The target is a cupin domain-containing protein from Betaproteobacteria: MKRWFLALALAMLGFALYAQQPGFTRKMVQDQDVSGSNRHAVQVVAEFVPGGAAGKHTHPGEELGYVLEGTLQLEIAGQPPRTLNAGEAFFVPAGAVHDGRNTGSGPAKVLATYVVEKGKPVASPAN

The starting binder was a nanobody, numbered here sequentially rather than by an antibody scheme: QVQLQESGGGLVQAGGSLRLSCAASGGTIRQYVMGWFRQAPGKEREFVAASDEAWGKTYYADSVRGRFTISRDNAKNTVYLEMNSLKPEDTAVYYCAANRVTNRDVRLPRNYDFWGQGTQVTVSS

Modelled complex:
């Protein structure tokens, strides 16, 4: 068997496995109205497989994050990248384009709270 | 646990329209990916549409794109399926489904934890 046939077959298998399972998920924890405003606090646990990423996105409000497990590289537009480990917190300003990526070798988990305007998507894709 | 109750099914002539409703209780639909599936007699359950509010995305099976619209009313805790330009091949039991985890393949029934009992849609020629 030629080596490039085997490498091509492995690449196709890896692509199929990637297409079946996302490398990033959010599990909804709670969604509560914020008194005195048209906002709600939406809380999730975000889970990243090694190498998984949320993709660049925005929220119509602020994000407060806390790393529960593993390592997260956080990129916020206009700021240097940060590497965050379990026990560390971060803040994303309203409307800022950002991305989180698991740069570690094990799973990463983040408790994220979005304080965002009701009636809009909690997250929107961005470039 | 969220419980789902579909309504709005019935008999309609080809080319007609129906709006299905899925009322939720025991949980808020804002916390879920909401989906519609359908099953014709003797066939497997197939994906129709889904709404992932966290990412602001909607998804449609190719067979219904442009004819069906999924929407939500969070205040009424209800998800809808507007069905236009109905065809006899749209005849099926339609099910509402909910999944708390986002960024999964919304087309796979196994990714949904909660299901309604279904509502019959029959499209006559």
């Amino acid at each position: 068997m030629k080596r490039w046939f085997l490498a091509l077959a492995l690449a196709m298998l890896g692509f199929a496995l990637y297409a079946q399972q996302p490398g990033f998920t959010r599990k909804m924890v709670q969604d509560q109205d914020v008194s005195g405003s048209n906002r709600h606090a939406v809380q999730v646990v975000a889970e990243f497989v090694p190498g998984g990423a949320a993709g660049k996105h925005t929220h119509p409000g602020e994000e407060l994050g806390y790393v529960l497990e593993g390592t997260l590289q956080l990129e916020i537009a206009g700021q240097p990248p940060r590497t965050l480990n379990a026990g560390e917190a971060f803040f994303v300003p309203a409307g800022a384009v950002h991305d989180g990526r698991n740069t570690g070798s094990g799973p990463a988990k983040v408790l994220a709270t979005y304080v965002v305007e009701k009636g809009k998507p909690v997250a929107s894709p961005a470039n | 646990q969220v419980q789902l109750q579909e309504s709005g099914g019935g008999l309609v002539q080809a080319g007609g329209s129906l709006r299905l409703s899925c009322a939720a209780s025991g949980g808020t639909i804002r916390q879920y990916v909401m989906g519609w599936f359908r099953q014709a007699p003797g066939k497997e359950r197939e994906f129709v549409a889904a709404s992932d509010e966290a990412w602001g995305k909607t998804y449609y099976a190719d067979s219904v794109r442009g004819r069906f619209t999924i929407s939500r009313d969070n205040a009424k805790n209800t998800v809808y399926l507007e069905m236009n330009s109905l065809k006899p091949e749209d005849t099926a039991v339609y099910y509402c489904a909910a999944n708390r985890v986002t960024n999964r393949d919304v087309r796979l029934p196994r990714n949904y934890d909660f299901w309604g009992q279904g509502t019959q849609v029959t499209v006559s020629s």

The site on the target takes in a strand running from Phe24 to Asp33, the strand residues His40, Val42 and Val44, and a loop from Pro121 to Pro125. Every structure and binding outcome here was computed, and none was measured in an assay.

We began with p.Trp55Thr in CDR2, where the tryptophan had no assignable contacts because the starting design could not be placed reliably on the target. For this variant, binding probably deteriorated. Its placement was also uncertain, so contacts offered no explanation.

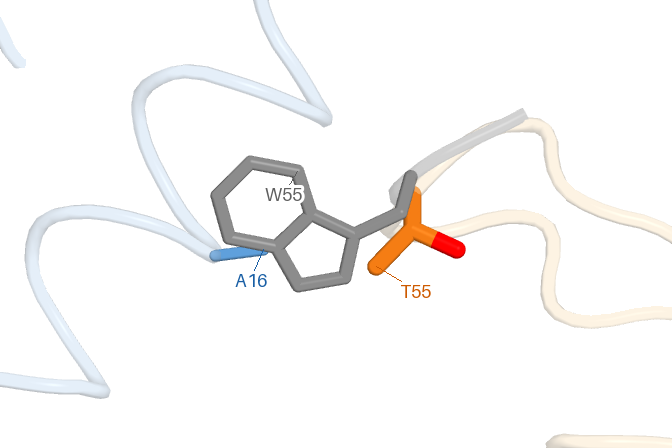
The p.Trp55Thr swap near target Ala16, with the old binder laid onto the new pose, the old side chain in gray, the new one in orange and target residues in blue. The close-ups each come from a single predicted structure, whose polar contacts are dashed; the discussion ignores those that don't recur across predictions.

The p.Arg100Gly variant removed a CDR3 side chain with no known partners. It was predicted to be the weaker binder. Glycine may have loosened the loop, but there was no dependable pose to check.

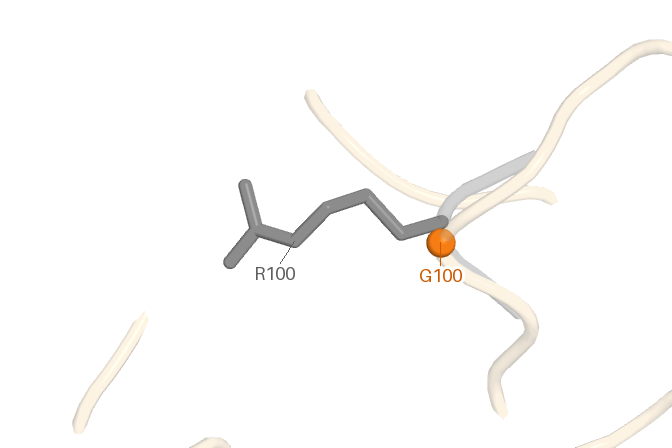
The p.Arg100Gly swap, with the old binder laid onto the new pose and no target residue close enough to draw.

Next, p.Glu53Phe, p.Trp55Val and p.Lys57Met together changed CDR2 residues whose contacts were likewise unknown. This variant was expected to bind less tightly than the running best, still the starting design. It found no convincing position either.

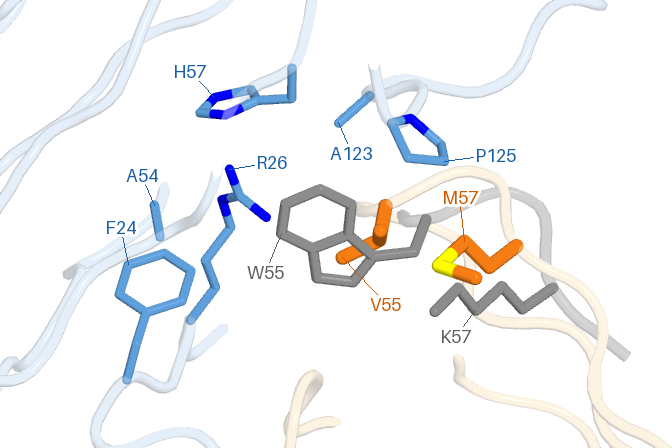
The p.Trp55Val and p.Lys57Met swaps, with target Phe24, Arg26, Ala54, His57, Ala123 and Pro125.

With p.Asn103Tyr, an aromatic ring replaced a CDR3 amide that had no established contacts. Put simply, the modelled binder stuck less tightly. The pose remained unresolved, and so did the reason.

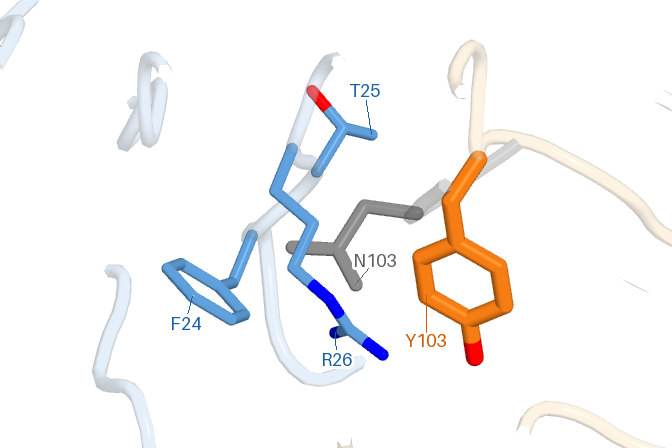
The p.Asn103Tyr swap near target Phe24, Thr25 and Arg26, with the old binder laid onto the new pose.

Then p.Ala54Ile enlarged a CDR2 residue, again with no defined partners. Binding probably improved, and this variant became the running best. A credible pose emerged, with Ile54 resting against target Arg26, Met28 and Val122 and forming backbone hydrogen bonds with target Val122 and Ala123. The larger hydrophobic side chain likely bridged the target's strand and loop, helping those backbones line up.

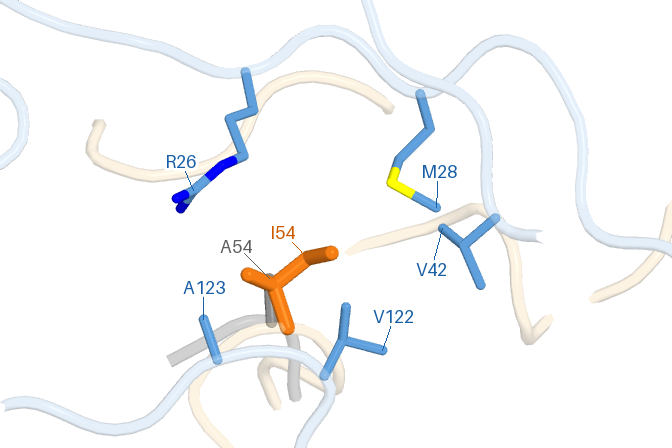
The p.Ala54Ile swap, with target Arg26, Met28, Val42, Val122 and Ala123.

The next variant combined p.Arg100Ile, p.Thr102Ile and p.Asn103Gln in CDR3. Binder Arg100 and Thr102 had paired backbones with target Met28 and Arg26, respectively, while binder Asn103 lay against target Phe24. It came out as by far the weaker binder in the prediction. The pose dissolved, perhaps because this strand-like pairing was disturbed, though no single swap could be blamed.

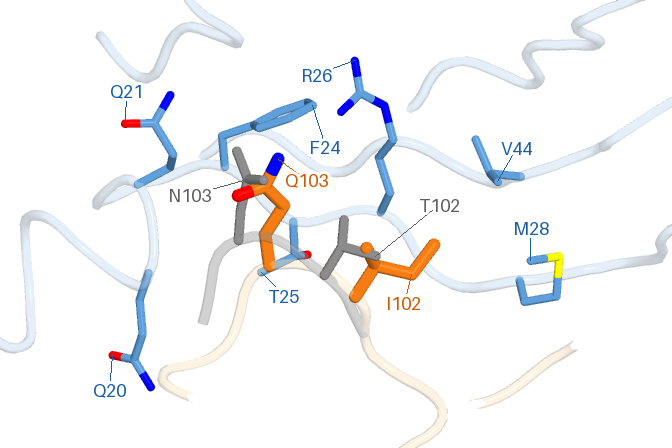
The p.Asn103Gln and p.Thr102Ile swaps, with target Gln20, Gln21, Phe24, Thr25, Arg26, Met28 and Val44.

The p.Tyr112Phe swap removed a hydroxyl from a CDR3 residue that had no lasting contact with the target. The variant was expected to bind about as well as the running best. Phenylalanine also stayed off the interface, which probably explained the indifference. Tyrosine was kept.

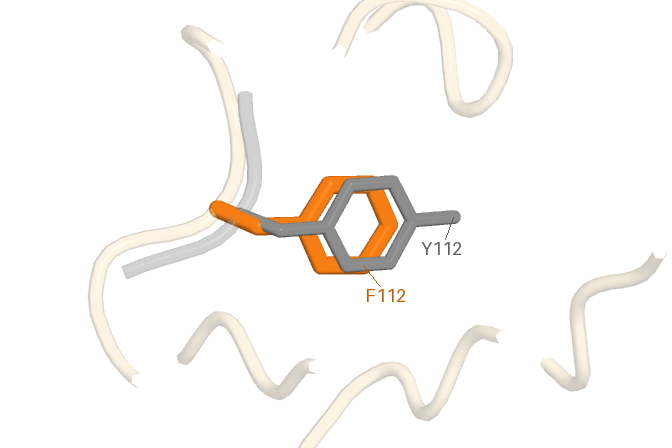
The p.Tyr112Phe swap, with no target residue close enough to draw.

In CDR1, p.Arg30Asn replaced an arginine that formed salt bridges with target Asp31 and Asp33 and hydrogen-bonded to the backbone of that Asp31. Put simply, the binder was predicted to stick far less tightly. No reliable pose survived. Short, neutral asparagine presumably lacked both the reach and the charge for this acidic patch.

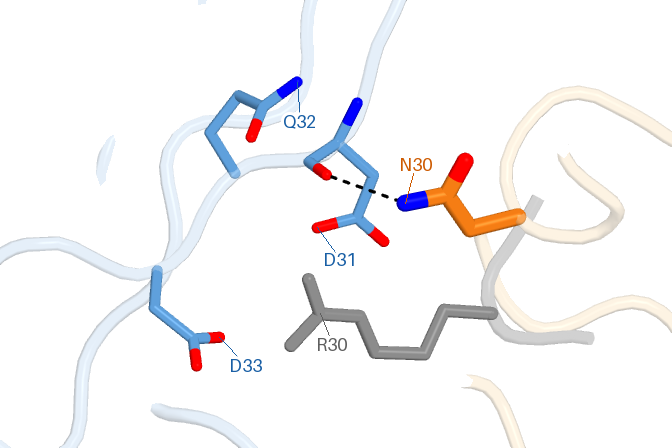
The p.Arg30Asn swap, with target Asp31, Gln32 and Asp33.

The p.Thr102Ser swap trimmed a methyl group from a CDR3 residue that bonded to the backbone of target Arg26 through both its main chain and its side chain. Binding probably improved, giving a new running best. Ser102 kept only the main-chain bond, while binder Asn103 traded packing against target Phe24 for a hydrogen bond to its backbone. A smaller, unbranched residue may have let the loop settle more comfortably.

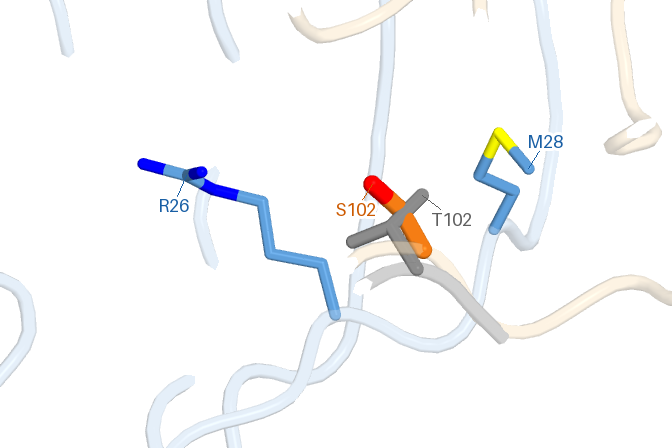
The p.Thr102Ser swap, with target Arg26 and Met28.

The p.Ile54Leu variant was built from that design, whose isoleucine touched target Arg26, Met28 and Val122 and paired with the target's loop. It was predicted to be neither stronger nor weaker, and isoleucine stayed. Leucine held on only to target Val122, but binder Trp55 picked up target Arg26. A similarly sized hydrophobic residue seemed to suffice when neighbors compensated.

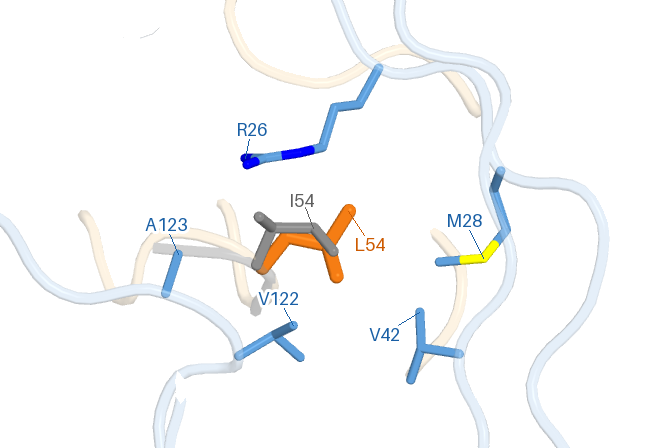
The p.Ile54Leu swap, with target Arg26, Met28, Val42, Val122 and Ala123.

Next came p.Ile54Pro, p.Ser102Ala and p.Asp105Tyr, changing the bridging isoleucine, the serine paired with target Arg26, and a CDR3 aspartate with no regular partner. This variant was expected to bind less tightly than the running best. Ala102 kept the backbone bond and Tyr105 reached target Gln20, Gln21 and Pro22, but Pro54 retained only a backbone bond to target Val122. Lost packing there may have outweighed the gains, though the swaps were not separated.

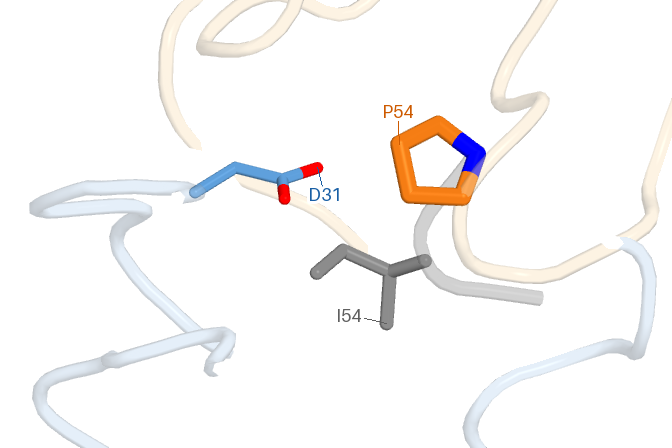
The p.Ile54Pro swap near target Asp31, with the old binder laid onto the new pose.

With p.Ser102Pro, proline replaced the serine whose backbone bonded to target Arg26. Put simply, the modelled binder stuck far less tightly. It could no longer be placed with confidence. Proline has no amide hydrogen to donate and restricts the backbone, so it likely broke the strand pairing.

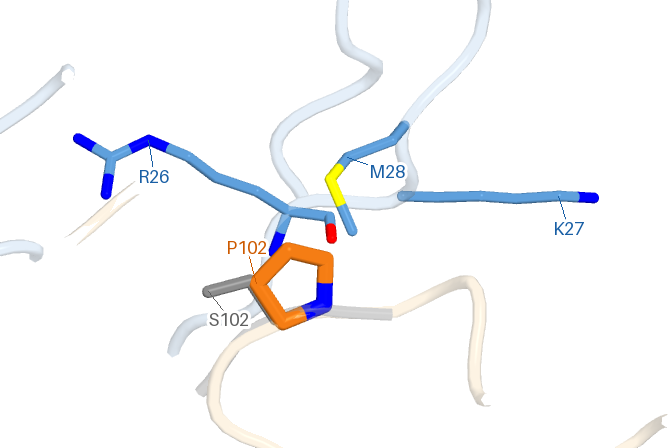
The p.Ser102Pro swap near target Arg26, Lys27 and Met28, with the variant laid onto the earlier design's pose.

The p.Ile54Gly swap removed the side chain lying across target Arg26, Met28 and Val122. Binding probably deteriorated. Glycine merely grazed target Val122 and Ala123, and the backbone bonds disappeared, suggesting that hydrophobic bulk helped hold them in place.

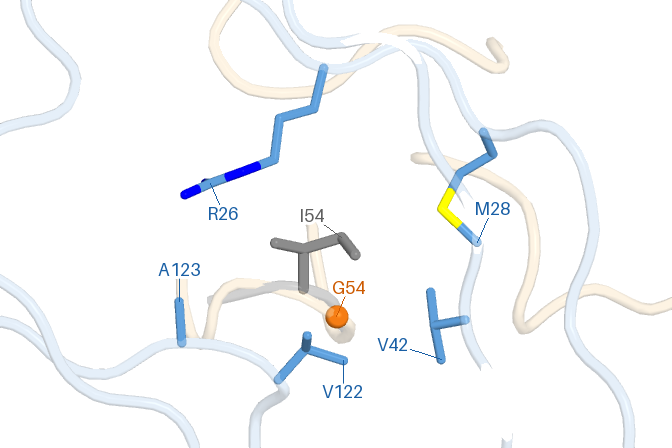
The p.Ile54Gly swap, with target Arg26, Met28, Val42, Val122 and Ala123.

The p.Tyr32Lys variant changed a CDR1 tyrosine that only brushed target Met28. It was computed to be the weaker binder. Yet lysine contacted target Met28 and Val42 and made a salt bridge with target Asp31, so the new contacts did not explain the result. The ring may have supported the binder's own loops.

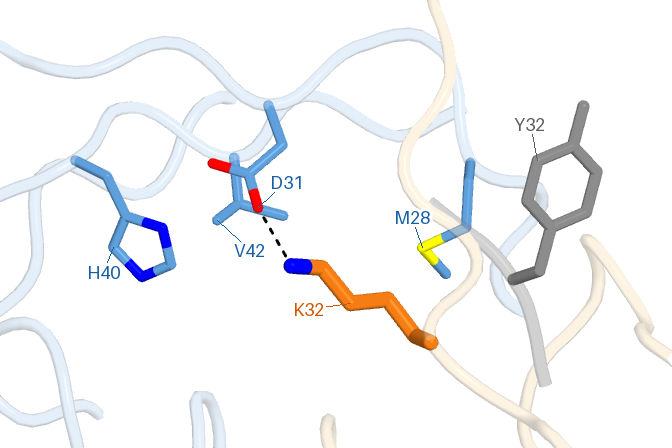
The p.Tyr32Lys swap, with target Met28, Asp31, His40 and Val42.

Then p.Ile54Met, p.Arg104Lys and p.Arg110Lys altered the bridging isoleucine and two CDR3 arginines, the first skimming target Pro22 and Thr25 and the second target Gln21. The variant was expected to bind less tightly than the running best. Methionine reproduced isoleucine's contacts, Lys104 leaned on target Thr25, and Lys110 lost touch. These small shifts revealed no clear cause.

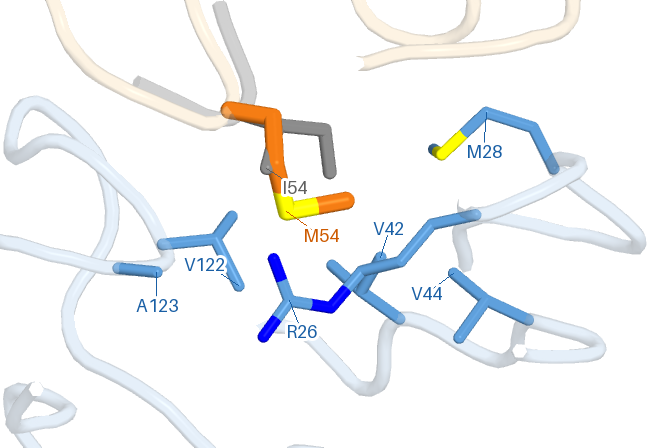
The p.Ile54Met swap, with target Arg26, Met28, Val42, Val44, Val122 and Ala123.

Another variant joined p.Gly56Tyr, p.Arg100Lys and p.Arg104Lys. The CDR2 glycine had grazed target Pro121, Arg100 had bonded to the backbone of target Met28 through both main chain and side chain, and Arg104 had lightly touched target Pro22 and Thr25. Put simply, the predicted grip weakened. Tyr56 met target Pro121 and Lys104 met target Gln21, but Lys100 kept only the main-chain bond, and binder Ile54 lost its packing against target Val122. Either loss could have contributed.

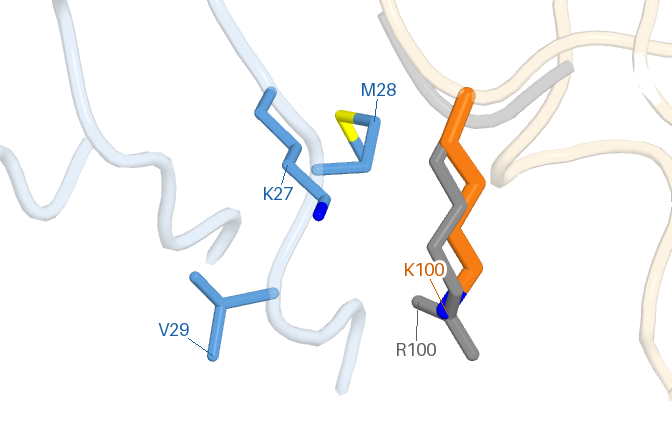
The p.Arg100Lys swap, with target Lys27, Met28 and Val29.

The swaps p.Thr28Ser and p.Gln31Glu in CDR1 came with p.Glu53Trp in CDR2. The threonine had no persistent contact, the glutamine lay against target Gln30, and the glutamate skimmed target Pro121 and Val122. Binding probably improved, and all three entered the running best. Binder Ser28 stayed clear, while binder Glu31 contacted target Met28, Gln30 and Asp31, hydrogen-bonding to the aspartate's backbone. Trp53 covered target Arg26, Met28 and Val44, and binder Ser102 gained a side-chain bond to the backbone of target Arg26. A broad ring plausibly suited this largely nonpolar surface, but the credit belonged to the group.

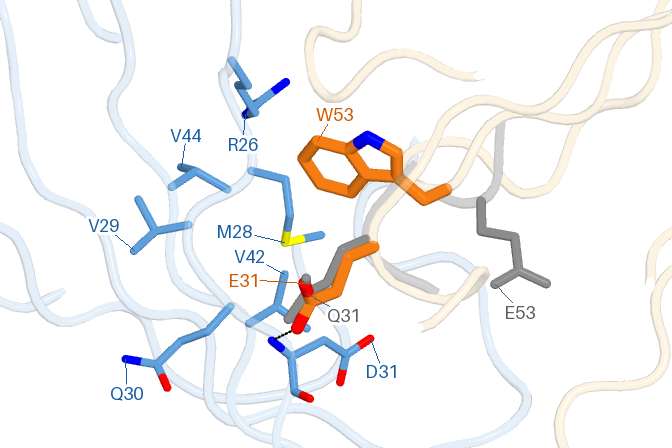
The p.Gln31Glu and p.Glu53Trp swaps, with target Arg26, Met28, Val29, Gln30, Asp31, Val42 and Val44.

The p.Glu31Thr variant shortened that new glutamate, which spanned target Met28, Gln30 and Asp31. It was predicted to be much the weaker binder. Threonine touched only target Met28, binder Trp53 slipped off target Arg26 and Val44, and binder Arg30 lost its packing against target Asp31. Since neutral glutamine had also supported a pose here, reach may have mattered more than charge.

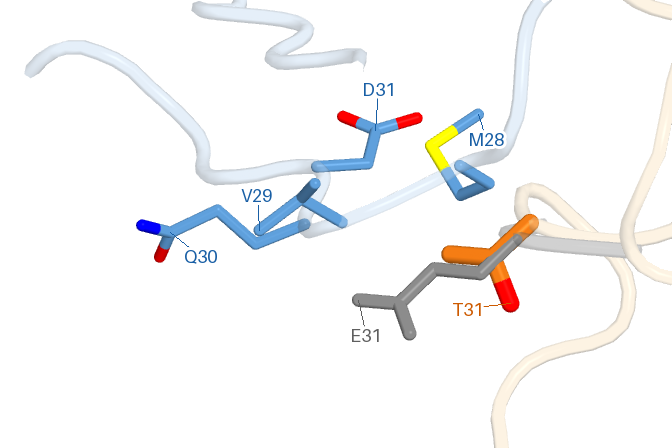
The p.Glu31Thr swap, with target Met28, Val29, Gln30 and Asp31.

The best design overall therefore carried p.Thr28Ser, p.Gln31Glu, p.Glu53Trp, p.Ala54Ile and p.Thr102Ser: QVQLQESGGGLVQAGGSLRLSCAASGGSIREYVMGWFRQAPGKEREFVAASDWIWGKTYYADSVRGRFTISRDNAKNTVYLEMNSLKPEDTAVYYCAANRVSNRDVRLPRNYDFWGQGTQVTVSS

It was predicted to bind far better than the starting design, with moderate confidence in its interface.

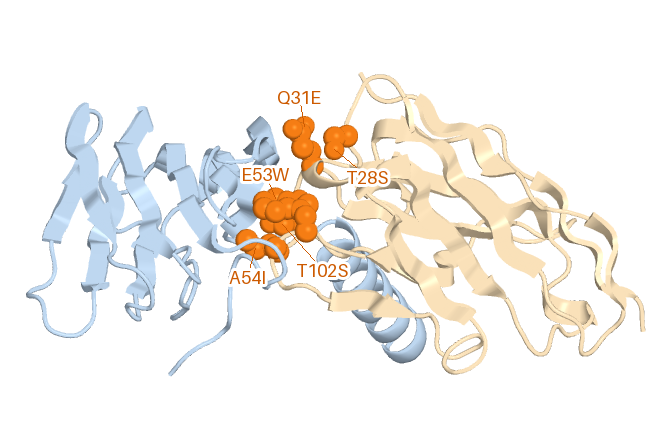
The whole final complex, with the target in pale blue, the binder in pale orange and the side chains that differ from the start as orange spheres.

So what does this target want? In CDR1, the predictions favored arginine at binder position 30, facing target Asp31 and Asp33, and a long polar side chain at binder position 31. In CDR2, they favored isoleucine or leucine at 54 beside target Val122, flanked in the best design by Trp53 over target Arg26, Met28 and Val44 and by Trp55 along target Ala123 to Pro125. In CDR3, they favored an intact backbone pairing with the target's strand, with arginine at 100 and a small serine at 102, while binder Val101 rested on target Thr25 and Lys27 and binder Asn103 on target Phe24.

They argued against shortening binder residues 30 or 31, leaving little or no side chain at 54, putting proline at 102, or trading Tyr32 for lysine. Extra contacts alone did not reliably improve predicted binding, and the favored designs kept the salt bridges, hydrophobic packing and backbone pairing together.